# Reading a nanobody interface, one variant at a time

Target, a surface-adhesin E family protein from Acinetobacter (possibly one domain of it): MNFKNVLILSICGLISTNSFSESNWELIGKNEVGVYYEIKPDSISSINQSYPRATHKAWIKSVVVEDKIQDGLAVGDYNLSLMYFDCENNTLGVKSSTNYVKQKNGTVKNILLTSYLSSMFDVIPGSIGNVVYDRVCN

Starting nanobody: QVQLVESGGGLVQAGGSLRLSCAASGSISIIDSMGWYRQAPGKERELVAAIILGDGKTYYADSVKGRFTISRDNAKNTVYLQMNSLKPEDTAVYYCAAERPLPLTFYWGQGTQVTVSS

Predicted structure:
Amino acid sequence: MNFKNVLILSICGLISTNSFSESNWELIGKNEVGVYYEIKPDSISSINQSYPRATHKAWIKSVVVEDKIQDGLAVGDYNLSLMYFDCENNTLGVKSSTNYVKQKNGTVKNILLTSYLSSMFDVIPGSIGNVVYDRVCN
Amino acid sequence: QVQLVESGGGLVQAGGSLRLSCAASGSISIIDSMGWYRQAPGKERELVAAIILGDGKTYYADSVKGRFTISRDNAKNTVYLQMNSLKPEDTAVYYCAAERPLPLTFYWGQGTQVTVSS
């Protein structure tokens, strides 16, 4: 298999290693507590959902790259979220969300956080949610 | 595991002022932004004001610019909404909200009623 597509980001950081990540993930942001946010561009698709209203969906991956969060996740653990977007009304929501946590025995434990869309929320300007929304809708 | 508790709502005459508070507890070091939303009867919830905790930038709905001010007190993990020159159309339940970046998640308070009489 093509090993270039599995390269982990080097701290040399000089190269845009997003061009070497898995072919389906694009880095779109990072926060102050050591989390990278990635979107799967080929997962961005139009939907026609009336209640709650949504026009688009996409997969978002959040990767712990520094252990600054006291939430039970460590470096290399990640979250996958299917997010819904209303590109006409500037809202977003989480349809499903799962944490993937490496265990001492080398297996990965899947921790389901939610599996249904309950609410859509206005994008908070300047937030990570805003960055994600803009990438999907603009 | 973030809990948000609003306070400071009440009945006030038009032209008056109120100060809302939102106390955050739990795993609060993971929150990257906070905001105030409001919902009037028969209307959808709308963003009123937001603050980005990392850089302190603030954002306001056009309907409240110049009248409302969002601020924070990091020492007490509290966000405030100072509401001046209140109008009857500001009558709503006001909700505090927070964005957790991992997983990307939104937390909400139970809301506090603000009623502005003419």

The site spans a strand surface that includes target Val35, Ser62, Met83 and Leu92, neighboring loops, notably Phe121 to Ser127, and a helix beginning at Ile128. Numbering runs sequentially along each chain, without an antibody scheme.

All structures and binding outcomes here are computed, not measured. Each variant is compared with the parent sequence, the best design up to that point.

## 1. Y59F and P103L

Q: Binder Tyr59 (CDR2) rests on target Pro125 and Gly126, and binder Pro103 (CDR3) on target Asn79 and Leu113. Do Y59F and P103L improve the modelled fit?

A: No, predicted binding worsens, and the parent stays. The variant has no reliable pose to inspect. Proline may help hold CDR3 in shape, but the lost tyrosine hydroxyl could also matter.

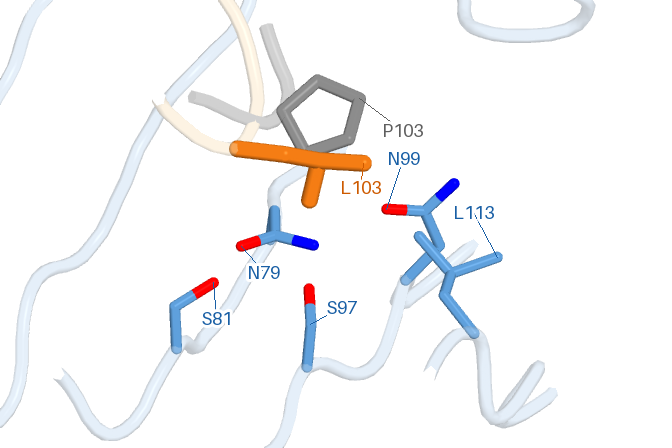
P103L near target Asn79 and Leu113, with the old side chain gray, the new one orange and target residues blue. These views use one predicted model apiece and draw its polar contacts as dashes; the text follows the consensus of the predictions, so the two can differ.

## 2. I30P and I52F

Q: Binder Ile30 (CDR1) touches target Ile69, and binder Ile52 (CDR2) touches target Gly126 and Ser127. Is predicted binding preserved with I30P and I52F?

A: Yes, essentially, and the parent is retained. Pro30 adds target Val33 and Phe52 adds target Ile124 and Pro125. Other contacts disappear, including binder Glu99's hydrogen bond to target Ser127, so gains and losses may cancel.

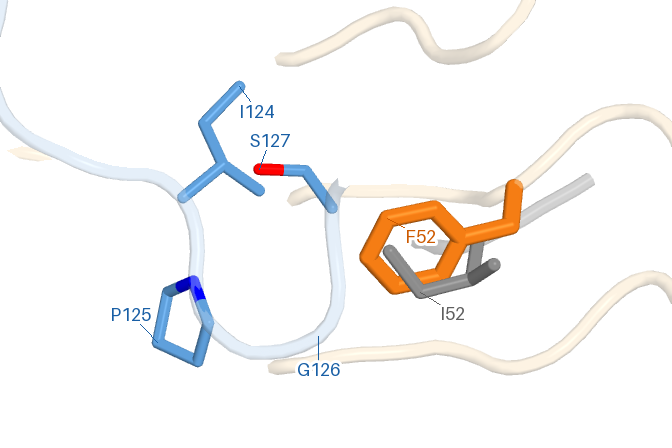
I52F beside target Ile124, Pro125, Gly126 and Ser127.

## 3. F106Y

Q: Binder Phe106 (CDR3) lies against target Leu92 and Phe121. Is F106Y worth making?

A: Probably, yes. A large gain in binding is predicted, and this variant becomes the parent. Tyr106 keeps both contacts and reaches target Val94, while binder Leu47 and Ala50 settle against target Ile124. The slightly longer side chain may fit this hydrophobic patch better; no hydrogen bond from its hydroxyl appears.

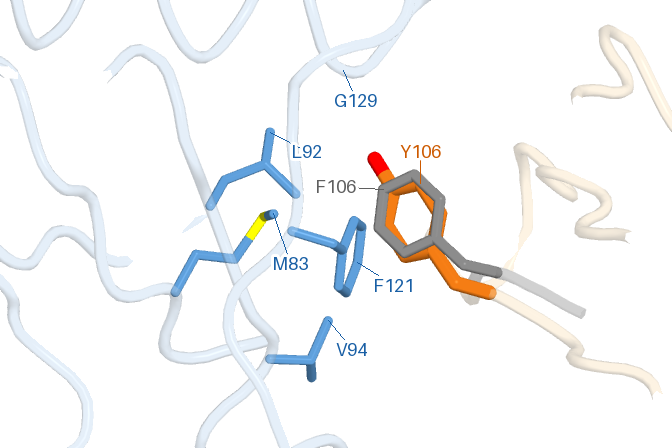
F106Y among target Met83, Leu92, Val94 and Phe121.

## 4. S33Q and P103L

Q: Binder Ser33 (CDR1) only grazes target Ile124 and Ser127, while binder Pro103 meets target Asn79 and Leu113. Will the target be bound less tightly after S33Q and P103L?

A: Yes, far less tightly by prediction, so the parent stands. No dependable pose emerges. Both variants containing P103L lose ground, which suggests the proline matters, although neither isolates it.

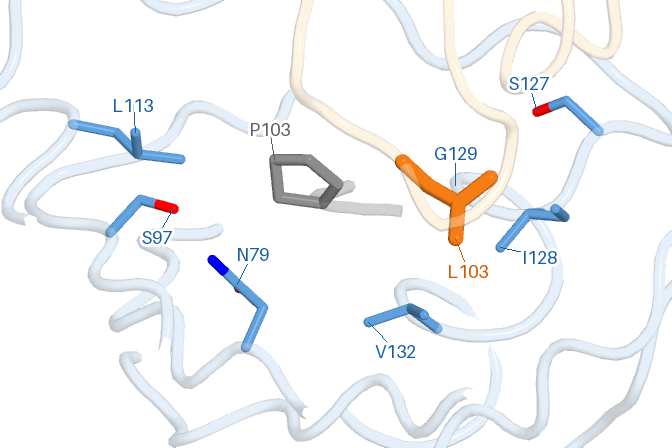
P103L, laid onto the parent's pose, near target Asn79, Ser97 and Leu113.

## 5. I30F and E99N

Q: Binder Ile30 touches target Ile69. Binder Glu99 (CDR3) hydrogen-bonds to target Ser127 and the backbone of Ile128 and Gly129. What would you expect I30F and E99N to do?

A: They are predicted to weaken binding greatly, and neither is kept. The pose is uncertain. A carboxylate suits the exposed backbone amides at the start of a helix, which shorter, neutral asparagine may serve poorly. Phe30 could also contribute.

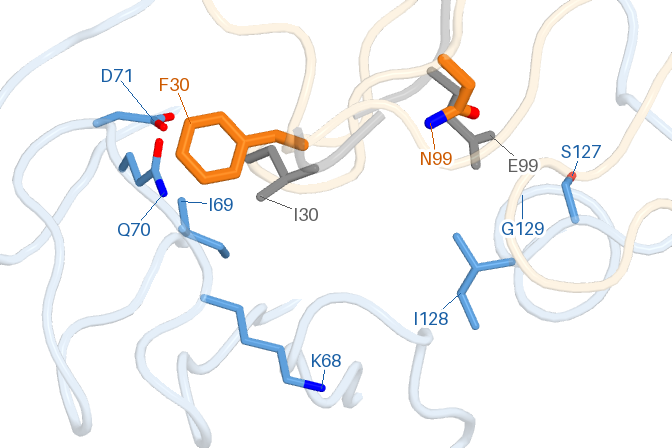
I30F and E99N with target Ile69, Ser127, Ile128 and Gly129.

## 6. S33L and L102R

Q: Binder Ser33 skims target Ile124 and Ser127, and binder Leu102 (CDR3) nestles among target Val35, Ser62, Val64 and Leu73. With S33L and L102R, does binding go down?

A: Yes, predicted binding drops sharply, and the parent remains. Leu33 presses on Ile124 and Ser127, and Arg102 forms salt bridges with target Asp67 and Asp71. However, binder Glu99 loses its hydrogen bonds to target Ser127 and Ile128. The new charge pairs may not repay a disturbed fit.

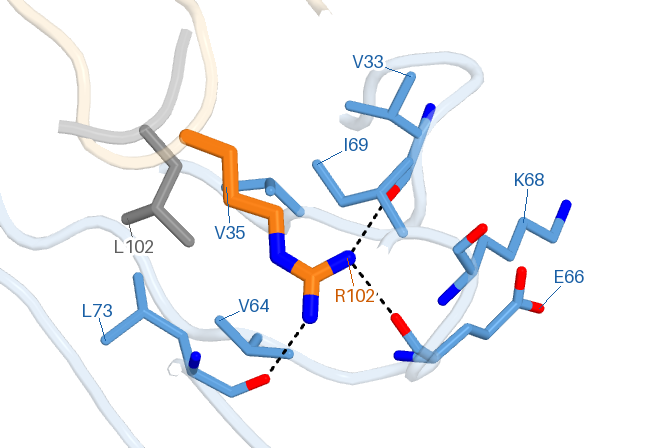
L102R near target Val35, Val64, Glu66 and Leu73.

## 7. Y59M and L104F

Q: Binder Tyr59 contacts target Pro125, and binder Leu104 (CDR3) contacts target Met83 and Ile128. Do Y59M and L104F improve the modelled complementarity?

A: No, predicted binding is much worse, and both are dropped. Met59 still meets Pro125. Phe104 keeps Met83 but trades Ile128 for target Leu92 and Gly129, and binder Glu99 loses its hydrogen bond to Ile128. The ring may crowd the helix, though Met59 could share responsibility.

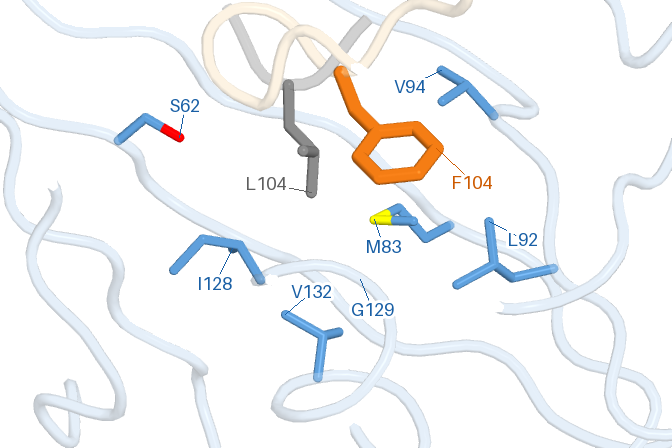
L104F among target Met83, Leu92, Ile128 and Gly129.

## 8. L102T and Y106F

Q: Binder Leu102 touches target Val35, Ser62, Val64 and Leu73, and binder Tyr106 covers target Leu92, Val94 and Phe121. Is binding preserved with L102T and Y106F?

A: No, a large reduction is predicted, leaving the parent in place. Thr102 retains only Leu73, and Phe106 only Leu92. Undoing the earlier gain at 106 probably hurts, and small, polar threonine may underfill its pocket.

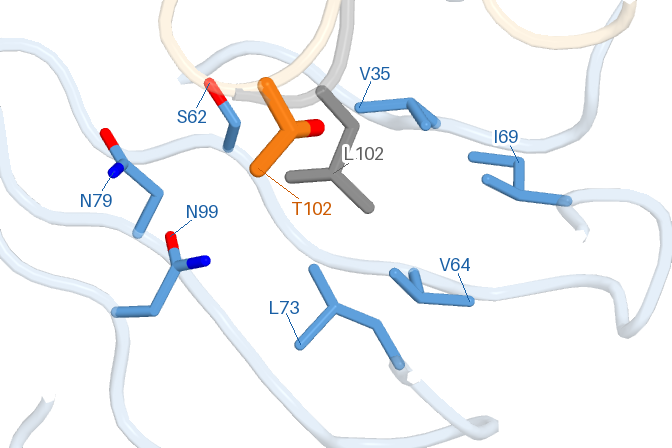
L102T with target Val35, Ser62, Val64 and Leu73.

## 9. G54R and P101K

Q: Binder Gly54 (CDR2) has no persistent target contact, and binder Pro101 (CDR3) rests on target Asn31. Are G54R and P101K worthwhile?

A: Probably, yes. Predicted binding rises greatly, making this the new parent. Arg54 hydrogen-bonds to the backbone of target Gly126. Lys101 forms a salt bridge with target Glu32 and a backbone hydrogen bond to target Tyr37. Either substitution could drive the gain, which comes despite binder Asp32 now lying near the like-charged Glu32.

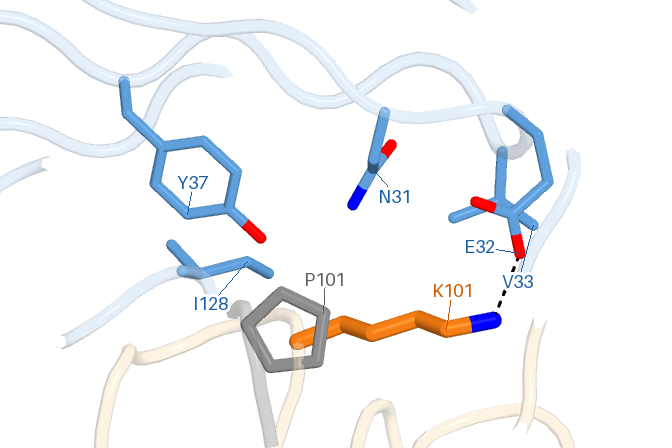
P101K beside target Asn31, Glu32 and Tyr37.

## 10. L102F and T105L

Q: Binder Leu102 contacts target Val35, Ser62 and Leu73, while its CDR3 neighbor Thr105 just brushes target Val94. Will the target be held less tightly after L102F and T105L?

A: Yes, much less tightly in the prediction, so neither carries forward. Leu105 leans on Val94, but Phe102 touches only target Val35 and Ile69, and binder Tyr37 loses target Phe121. The pair may shift the loop and leave the ring outside the pocket.

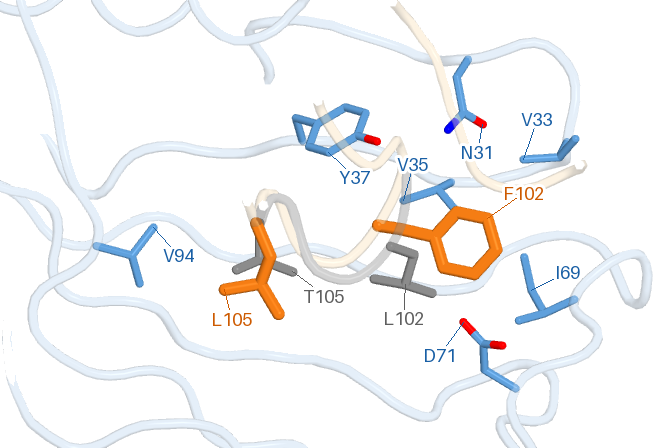
L102F and T105L with target Val35, Ile69 and Val94.

## 11. Y59L and Y106W

Q: Binder Tyr59 sits on target Pro125, and binder Tyr106 on target Leu92, Val94 and Phe121. What should Y59L and Y106W do to binding?

A: They are expected to weaken it greatly, and the parent is kept. Leu59 retains Pro125, and Trp106 keeps its partners and adds target Met83. Binder Ile52 loses target Gly126, but the contacts do little to explain so large a fall.

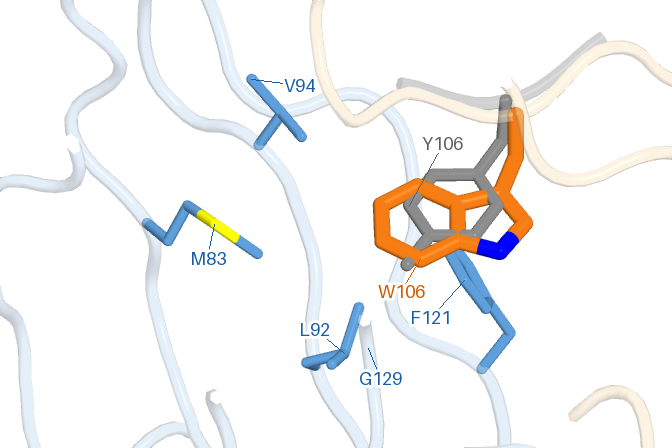
Y106W among target Met83, Leu92, Val94 and Phe121.

## 12. K101Y and Y106M

Q: Binder Lys101 pairs with target Glu32 and bonds through its backbone to target Tyr37. Binder Tyr106 touches target Leu92, Val94 and Phe121. Do K101Y and Y106M lower binding?

A: Yes, predicted binding falls steeply, and the parent holds. Tyr101 keeps the backbone bond and meets target Val33 and Ile69, but cannot form the salt bridge. Met106 reaches only Phe121. Both the lost charge pair and the thinner hydrophobic cover plausibly contribute.

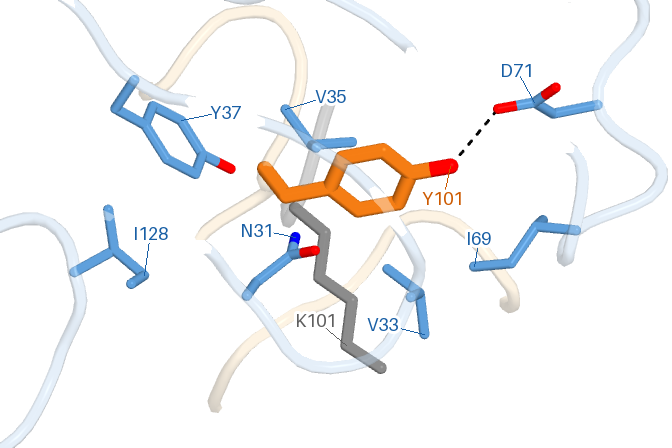
K101Y near target Val33, Tyr37 and Ile69.

## 13. I30D and L102F

Q: Binder Ile30 now scarcely reaches target Ile69, and binder Leu102 contacts target Val35, Ser62 and Leu73. Do I30D and L102F improve the modelled fit?

A: Yes, predicted binding improves, and this variant becomes the parent. Asp30 has no lasting target contact. Phe102 keeps leucine's partners and adds target Val64, Tyr78 and Asn79, while binder Leu104 gains a backbone hydrogen bond to target Ser62. The ring appears to fill the pocket here. Its different fate alongside T105L suggests that context matters, and an indirect effect of Asp30 remains possible.

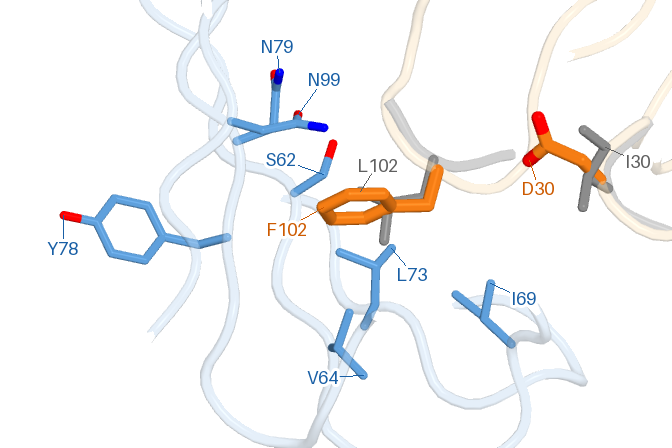
L102F and I30D with target Ser62, Val64, Ile69, Leu73, Tyr78 and Asn79.

## 14. K101S and F102R

Q: Binder Lys101 contacts target Glu32, Val33 and Tyr37, and binder Phe102 occupies the pocket from target Val35 to Tyr78 and Asn79. Is binding preserved with K101S and F102R?

A: No, it is predicted to fall, so the parent stays. Ser101 hydrogen-bonds to target Asn31 but gives up the Glu32 salt bridge. Arg102 again pairs with target Asp67 and Asp71, leaving Ser62, Tyr78 and Asn79. Those salt bridges seem insufficient to offset the losses.

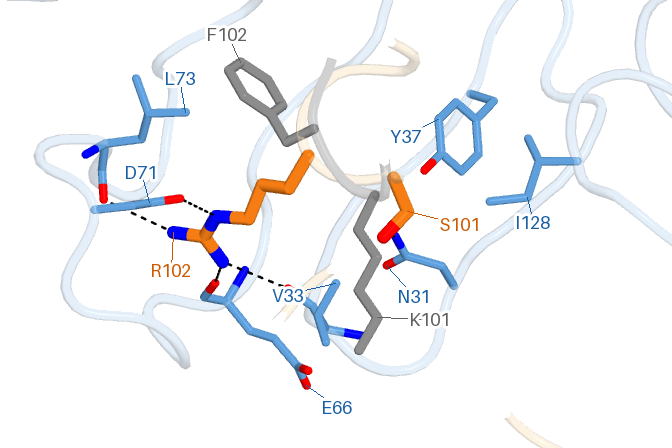
F102R and K101S with target Asn31, Tyr37, Asp71 and Leu73.

## 15. D32Y and Y106D

Q: Binder Asp32 (CDR1) lies near the like-charged target Glu32, and binder Tyr106 covers target Leu92, Val94 and Phe121. Are D32Y and Y106D worth trying?

A: Probably not; a large loss of binding is predicted, and neither is kept. No trustworthy pose is available. Placing a carboxylate on a hydrophobic patch likely outweighs any relief from removing the repulsion.

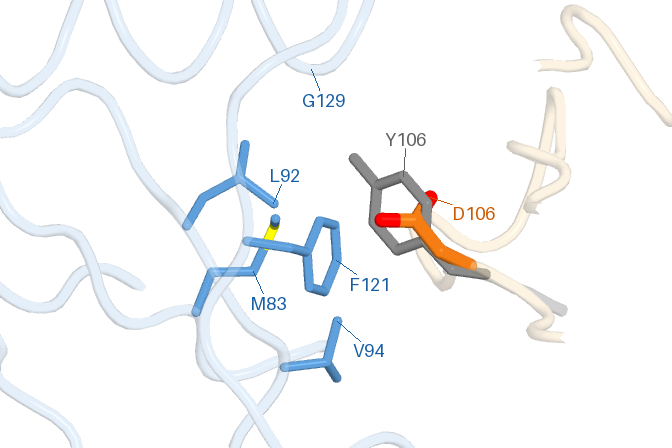
Y106D, laid onto the parent's pose, near target Leu92, Val94 and Phe121.

## What this target wants from a binder

The best design is variant 13, carrying I30D, G54R, P101K, L102F and Y106 from the F106Y substitution. Its modelled interface is confident, and its predicted binding is far better than at the start.

Final nanobody: QVQLVESGGGLVQAGGSLRLSCAASGSISDIDSMGWYRQAPGKERELVAAIILRDGKTYYADSVKGRFTISRDNAKNTVYLQMNSLKPEDTAVYYCAAERKFPLTYYWGQGTQVTVSS

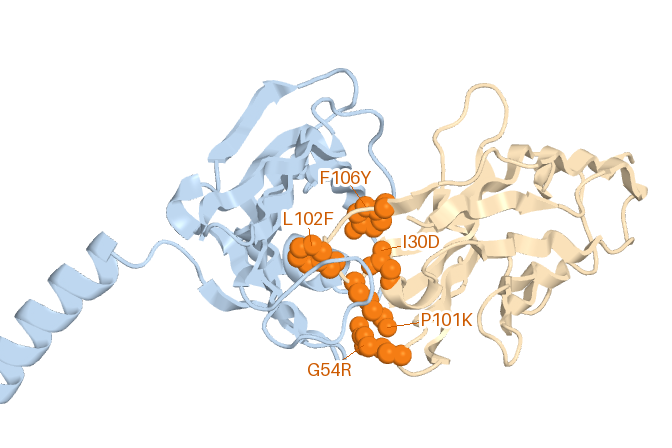
The final complex, with the target pale blue, the binder pale orange and side chains that differ from the start as orange spheres.

The predictions favor a largely hydrophobic CDR3 with polar anchors. Binder Tyr106, over target Leu92, Val94 and Phe121, has the only isolated evidence. Position 102 favors a large nonpolar side chain, with phenylalanine in the best design, beside Pro103 and Leu104. Binder Glu99 caps the target helix, and Lys101 supplies a positive charge for target Glu32.

Outside CDR3, the favored design grips the target's Phe121 to Ser127 loop with framework Tyr37, Leu47 and Trp108, together with CDR2 Ala50, Ile52, Arg54 and Tyr59.

The predictions discourage replacing Tyr59, Glu99, Pro103 or Tyr106, putting arginine or threonine at 102, and enlarging positions 33, 104 or 105. These cautions come mostly from paired substitutions, so individual blame is uncertain. Extra contacts alone do not ensure better predicted binding, especially when existing ones are displaced.